Substitutions in a minibinder against a Xanthocytophaga DUF2383 protein

The starting design is an 83-residue minibinder that lays its second and third helices across a largely helical face of the target, a DUF2383 domain-containing protein from Xanthocytophaga. All structures and binding effects here are computed, not measured.

Target sequence, possibly one domain of the protein: METMNLTSSVPSSETTDHTLTPLTEVMDLHKIRAALYTKIAATTDDSLMKTFFQRMATSSRRFRTELTLFSGKSSDMITEKVIKRIENIWSDAGQYLQQNNMAGLLQTWNLLEEVMIDAYLKVAANSGVRGNFRKVILKQIDSIRKDRNVYRFVESIFLQKMQPTA

Starting design: MDFEEALRRIERRSPSAAAGELERLLEELERVEEKLEEELYELLDGDDDDDYEAFEKIDELFDENFDVFDLVFVYAVSLRLEA

The predicted pose of the binder on its target:
Amino acid sequence: METMNLTSSVPSSETTDHTLTPLTEVMDLHKIRAALYTKIAATTDDSLMKTFFQRMATSSRRFRTELTLFSGKSSDMITEKVIKRIENIWSDAGQYLQQNNMAGLLQTWNLLEEVMIDAYLKVAANSGVRGNFRKVILKQIDSIRKDRNVYRFVESIFLQKMQPTA
Amino acid sequence: MDFEEALRRIERRSPSAAAGELERLLEELERVEEKLEEELYELLDGDDDDDYEAFEKIDELFDENFDVFDLVFVYAVSLRLEA
């Protein structure tokens, strides 16, 4: 039996509908986050920046995989709403990659991490998110926030060292 | 890999030698993470209804690896910027 008629669509009135919709957004964003950070890691010659973005890409793959425990199914397609939400971030990152502009890429990272946190908060606000599902969501949010706090410190130091003198 | 022993060995080295060792440690932490990712995928791809306890064990190893990664990364950046 074929269970992967993803875009032709299961009816939206299923009992888990609200939980699945916000969860699908987070999962779509993780596909984009992993793809972008993999590209950034491949482009940079700085071993620490490469390792940093590789770790973030791996975190997205891990988190998306963990969420399949609760989603039941995953889609290869990214929803129109998610594409619209991040298209400017993606476009700007592409230009920064072509320019080898690491400061721009770190700013891109900052923006995407805020989008991720906002998307997770929408999942956590849903009354259907409880039990083991809630435990996983809250751990993933905490991980992203912890990395972001460490990263803002590192970002400040690194950008200060990388800026040309006036 | 015994991360505590690796860190103790690195702390005994000079700052310049420590920078190279920290970068190697970051690469090894990433390899461990990739292995954990494979194990997670295989676990969740199976049909075993008892997967949550095994998932929690793998997830805890991820968390330990991430905590060590953060410490090592901040130290490596700090040494780089002091040089």

Binder helix 2 runs along the target from Ser47 to Leu69. On helix 3, binder Tyr52 and Phe55 lie against target Leu69, while binder Asp59 and Asp63 form salt bridges with target Arg62 and Lys139. Farther along, binder Phe73 covers target Leu48, Phe52 and Val154, and binder Arg80 pairs with target Asp46. This design is the first running best.

1. Carrying p.Leu44Ile + p.Phe55Gly, the modelled complex appears far less stable than the running best. Binder Leu44 and Phe55 both touch target Leu69 beforehand, and the variant has no reliable placement. Glycine removes an aromatic ring and favors helices poorly, a plausible cause, though the branched isoleucine may contribute.

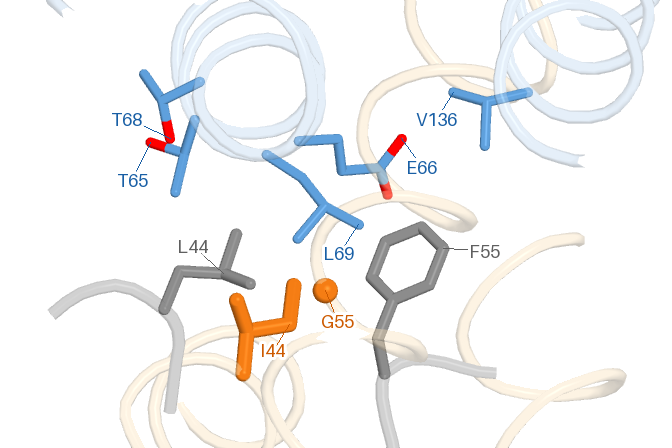
Binder p.Leu44Ile + p.Phe55Gly on the earlier pose near target Thr65, Leu69 and Val136, with old side chains gray, new ones orange and target residues blue. Only one of the repeated predictions is pictured each time, with dashes for its possible hydrogen bonds; the discussion ignores those that don't recur across predictions.

2. Predicted affinity for p.Asp59Leu + p.Ala76Gln is severely compromised. Leucine cannot make binder Asp59's salt bridges, and glutamine adds polar bulk where binder Ala76 meets target Leu48. No dependable pose emerges to show which matters more.

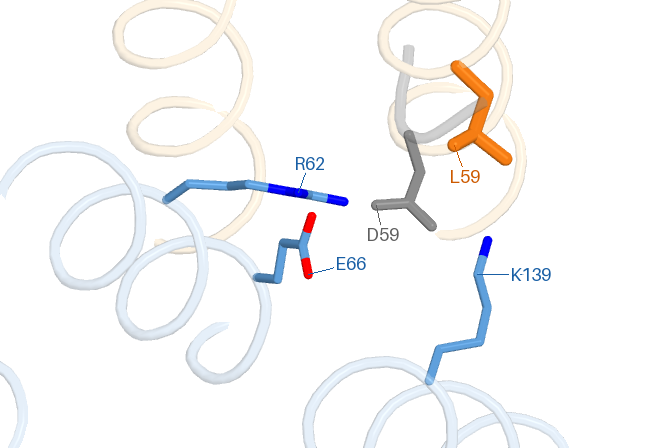
Binder p.Asp59Leu on the earlier pose, beside target Arg62, Glu66 and Lys139.

3. In terms of predicted binding, p.Phe55Tyr makes the binder superior to the running best. The ring keeps target Glu66 and Val136 and trades Leu69 for Phe70. Binder Leu43 and Asp51 pick up target Leu69, and binder Leu44 reaches target Thr68. This wider packing seems to outweigh two losses: binder Glu56's salt bridge to target Lys135 and binder Phe66's contact with target Arg62. Tyrosine's hydroxyl may also suit this partly polar patch. The substitution is carried forward.

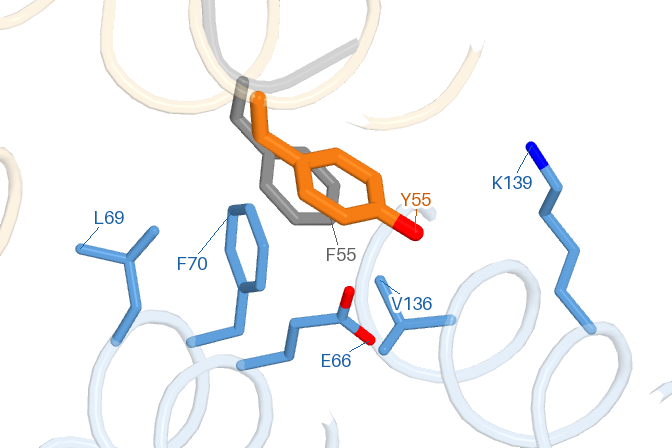
Binder p.Phe55Tyr among target Glu66, Leu69, Phe70 and Val136.

4. Per the model, p.Asp59Leu + p.Val77Ala probably lowers affinity sharply. Binder Leu59 rests against target Lys139, but both salt bridges are gone, and binder Ala77 still touches target Ile157 as valine does. Binder Tyr55 gains a hydrogen bond to target Glu66, while binder Leu43 and Asp51 release target Leu69. A hydrophobic side chain among charges is the likelier liability, although it is not isolated.

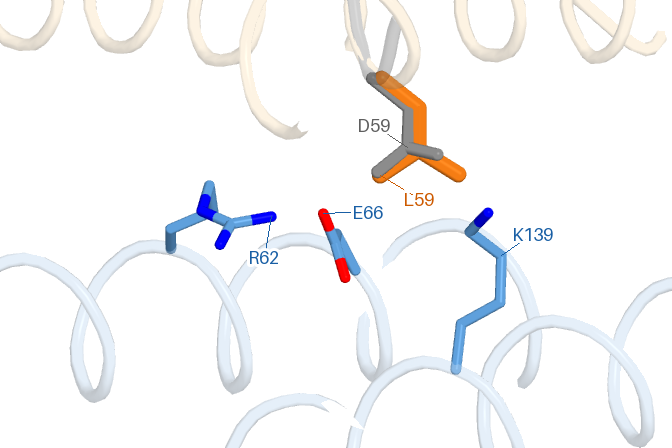
Binder p.Asp59Leu with target Arg62, Glu66 and Lys139.

5. What p.Phe66Pro + p.Leu81Asp does to computed binding is weaken it greatly. In the running best, binder Phe66 lies against target Arg55, Lys146 and Asp147, and binder Leu81 against target Ile157. The variant cannot be placed with confidence. Proline may disrupt helix 3, and aspartate is a poor partner for isoleucine.

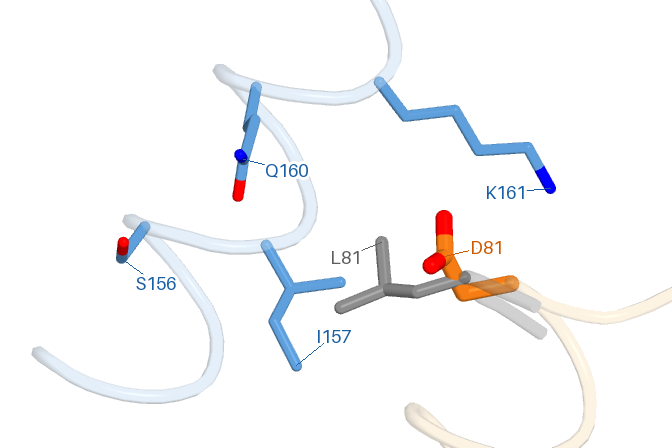
Binder p.Leu81Asp near target Ile157, Gln160 and Lys161.

6. The substitution p.Tyr52Lys strongly impairs predicted binding. Binder Tyr52 sits against target Phe70 and Asn132, whereas lysine only grazes Asn132. The binder shifts, and its Asp51 leaves target Leu69. A flexible, charged chain apparently cannot replace the broad ring in seating this end.

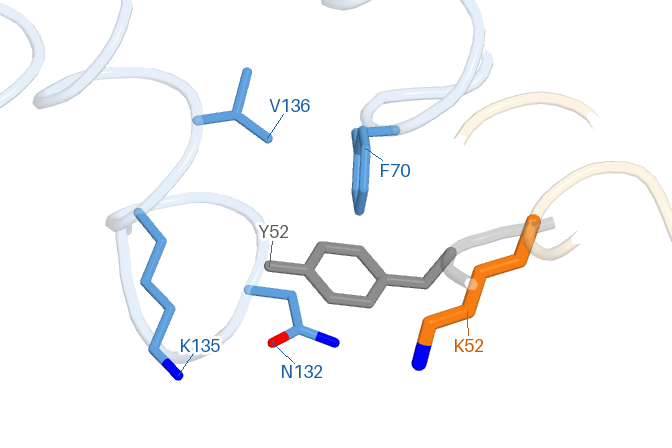
Binder p.Tyr52Lys beside target Phe70 and Asn132.

7. With p.Glu30Tyr + p.Asp59Gln, the modelled complex appears less stable than the running best. Binder Tyr30 keeps glutamate's contact with target Gln54, adds Arg55 and hydrogen-bonds to Thr58. Binder Gln59 replaces the salt bridges with a hydrogen bond to target Arg62 and packing against Lys139. Binder Tyr55 bonds to target Glu66, and binder Asp51 loses target Leu69. The lost charge pairing may outweigh the gains, but either substitution could be responsible.

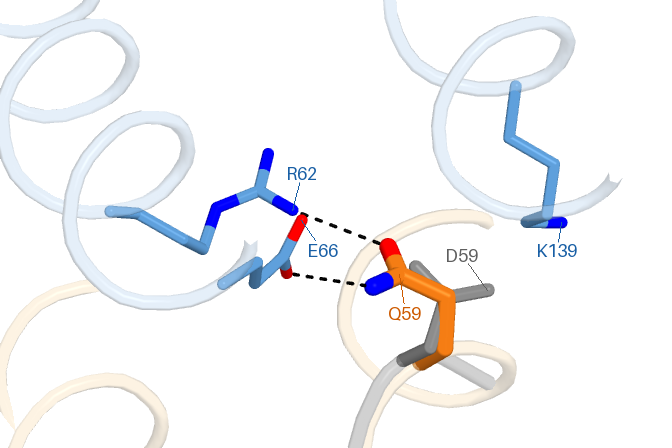
Binder p.Asp59Gln with target Arg62, Glu66 and Lys139.

8. Expected affinity for p.Leu81Tyr is essentially unaltered. Binder position 81 exchanges target Ile157 for Phe158 and a hydrogen bond to Asp46, while binder Arg80 gains a hydrogen bond to target Ser47. The trade looks roughly even, and leucine stays.

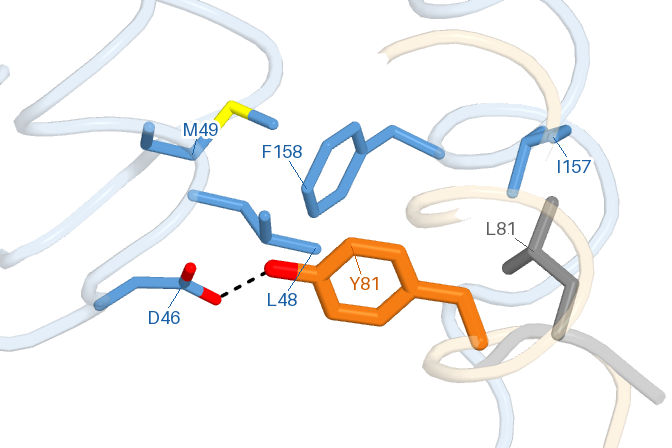
Binder p.Leu81Tyr near target Asp46, Ile157 and Phe158, with the old binder laid onto the new pose.

9. For computed binding, p.Arg80Glu leaves the binder far inferior to the running best. Both side chains touch target Leu48, but the salt bridge moves from target Asp46 to Lys161. The new pair apparently fails to compensate, perhaps because an acid now occupies a site near that aspartate.

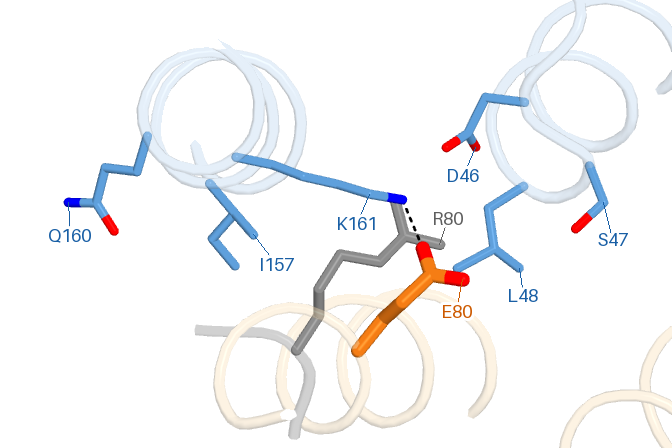
Binder p.Arg80Glu among target Asp46, Leu48 and Lys161.

10. According to the model, p.Leu40Met + p.Phe69Ile probably cuts affinity steeply. Binder Leu40 fits against target Arg62, Thr65 and Glu66, and binder Phe69 against target Thr51 and Arg55. The variant yields no trustworthy pose, so contacts cannot say whether flexible methionine or the missing ring is at fault.

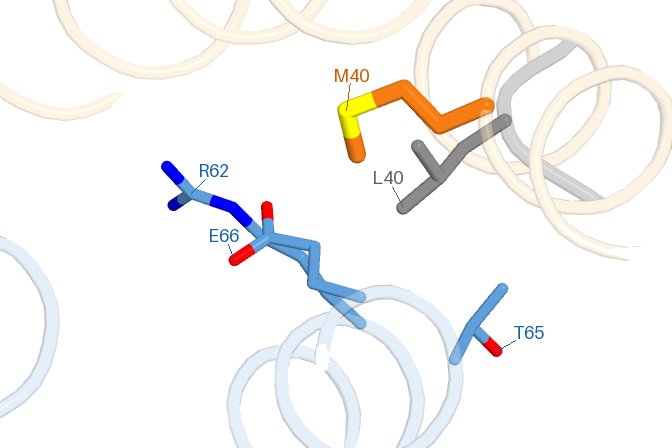
Binder p.Leu40Met on the earlier pose, beside target Arg62, Thr65 and Glu66.

11. The effect of p.Tyr52Glu on predicted binding is to weaken it greatly. The ring that meets target Phe70 and Asn132 is removed, and no convincing pose remains. Since both charges fare badly here, lost aromatic packing is the simplest inference.

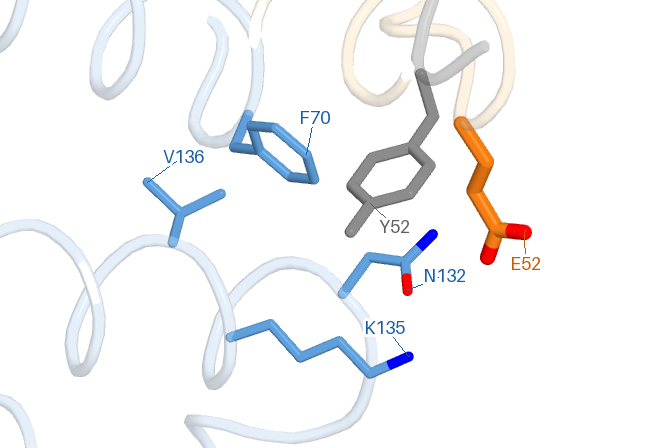
Binder p.Tyr52Glu near target Phe70, Asn132 and Lys135.

12. The substitution p.Glu23Gln hardly moves modelled binding. Binder Gln23 keeps the hydrogen bond to target Ser47 and adds one to Thr51. At the interface edge, competition with water may make the extra bond worth little. Glutamate stays.

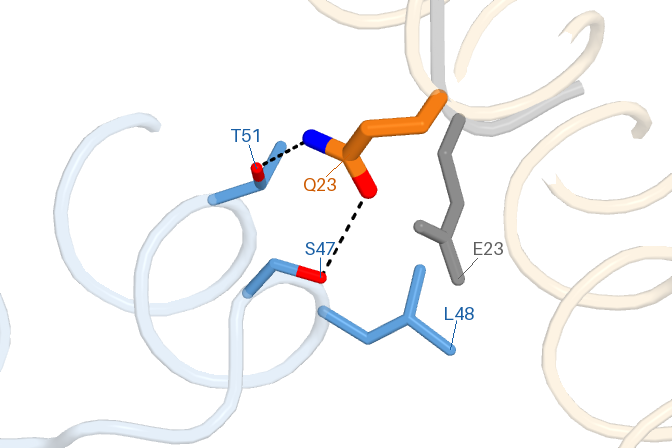
Binder p.Glu23Gln with target Ser47, Leu48 and Thr51.

13. Carrying p.Glu23Asp, the computed complex appears about as stable as the running best. The shorter acid loses the hydrogen bond and only brushes target Ser47 and Leu48, and binder Ala76 also comes off that leucine. These contacts seem dispensable, and the running best is unchanged.

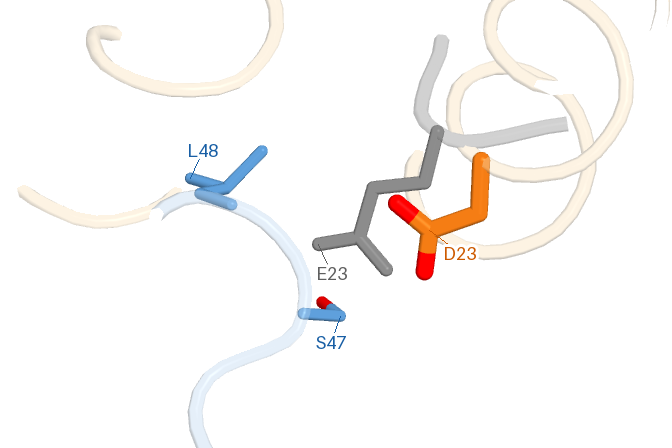
Binder p.Glu23Asp beside target Ser47 and Leu48.

14. Predicted affinity for p.Glu60Ser + p.Arg80Glu is compromised. Binder position 60 has no lasting target contact in either form. Binder Glu80 faces target Asp46 with a like charge, turning attraction into probable repulsion, and binder Asp51 loses target Leu69. The contacts do not explain why the penalty is milder than for p.Arg80Glu alone.

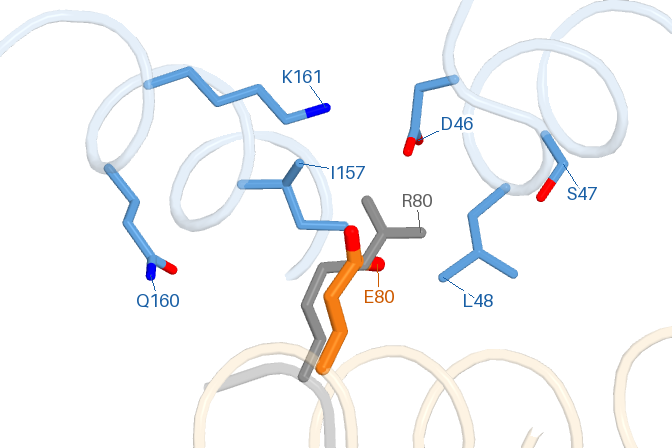
Binder p.Arg80Glu near target Asp46, Ser47 and Leu48.

15. In modelled binding, p.Leu44Ala + p.Arg80Glu makes the binder inferior to the running best. Binder Ala44 retains target Leu69 but no longer reaches Thr65 or Thr68. Binder Glu80 touches target Leu48 and bridges to Lys161, yet lies close to Asp46. Charge reversal could account for the decline, so the cost of alanine is unclear.

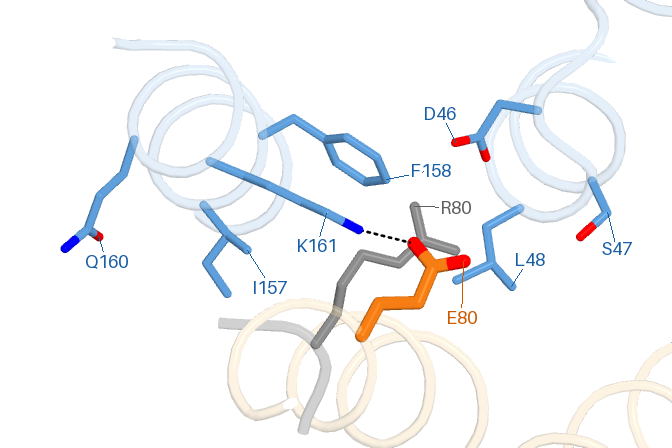
Binder p.Arg80Glu with target Asp46, Leu48 and Lys161.

16. Per the model, p.Asp59Ser + p.Phe69His probably boosts affinity greatly. Binder Ser59 replaces the salt bridges with hydrogen bonds to target Arg62 and Lys139, plus a backbone hydrogen bond to that arginine. It also removes a negative charge beside target Glu66. Leucine and glutamine remove that charge too, so any advantage of serine presumably comes from being both small and polar. Binder His69 keeps the contacts with target Thr51 and Arg55 using a more polar ring. Binder Tyr55 gains target Leu69, and binder Phe62 and Phe66 gain target Thr58, while binder Ala76 loses target Leu48. Neither substitution is tested alone, and both are carried forward.

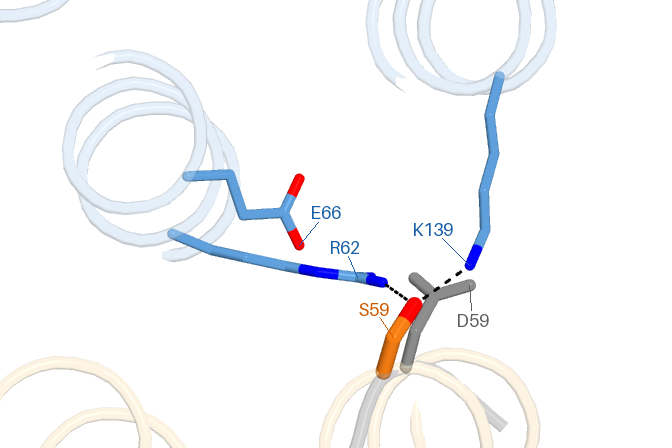
Binder p.Asp59Ser among target Arg62, Glu66 and Lys139.

The overall best design carries p.Phe55Tyr + p.Asp59Ser + p.Phe69His. Its interface is confidently modelled, and it is predicted to bind far better than the start.

Final sequence: MDFEEALRRIERRSPSAAAGELERLLEELERVEEKLEEELYELLDGDDDDDYEAYEKISELFDENFDVHDLVFVYAVSLRLEA

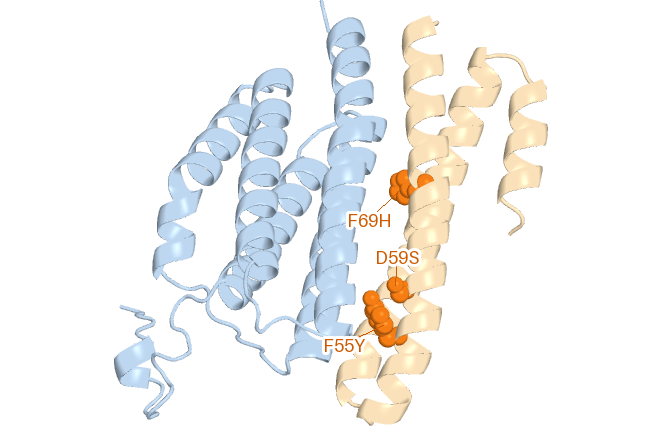
The final complex, with the target pale blue, the binder pale orange and side chains that differ from the start as orange spheres.

The predictions favor aromatic residues at binder positions 52 and 55, with tyrosine at both, against target Phe70 and its neighbors. Binder Leu40, Leu43 and Leu44 pack alongside, and binder Phe62, Phe66 and Phe73 continue the packing along helix 3, though their individual contributions are untested. In the center, small, polar Ser59 is favored together with His69 on the binder, while binder Asp63, Asp67 and Asp70 pair with the target's basic residues. At the far end, binder position 80 does better with arginine facing target Asp46. Binder position 23 tolerates glutamine or aspartate, and 81 tolerates tyrosine. The predictions disfavor charged replacements for binder Tyr52 and glutamate at 80. On evidence from paired substitutions only, they also disfavor glycine at 55, proline at 66, and leucine or glutamine at 59.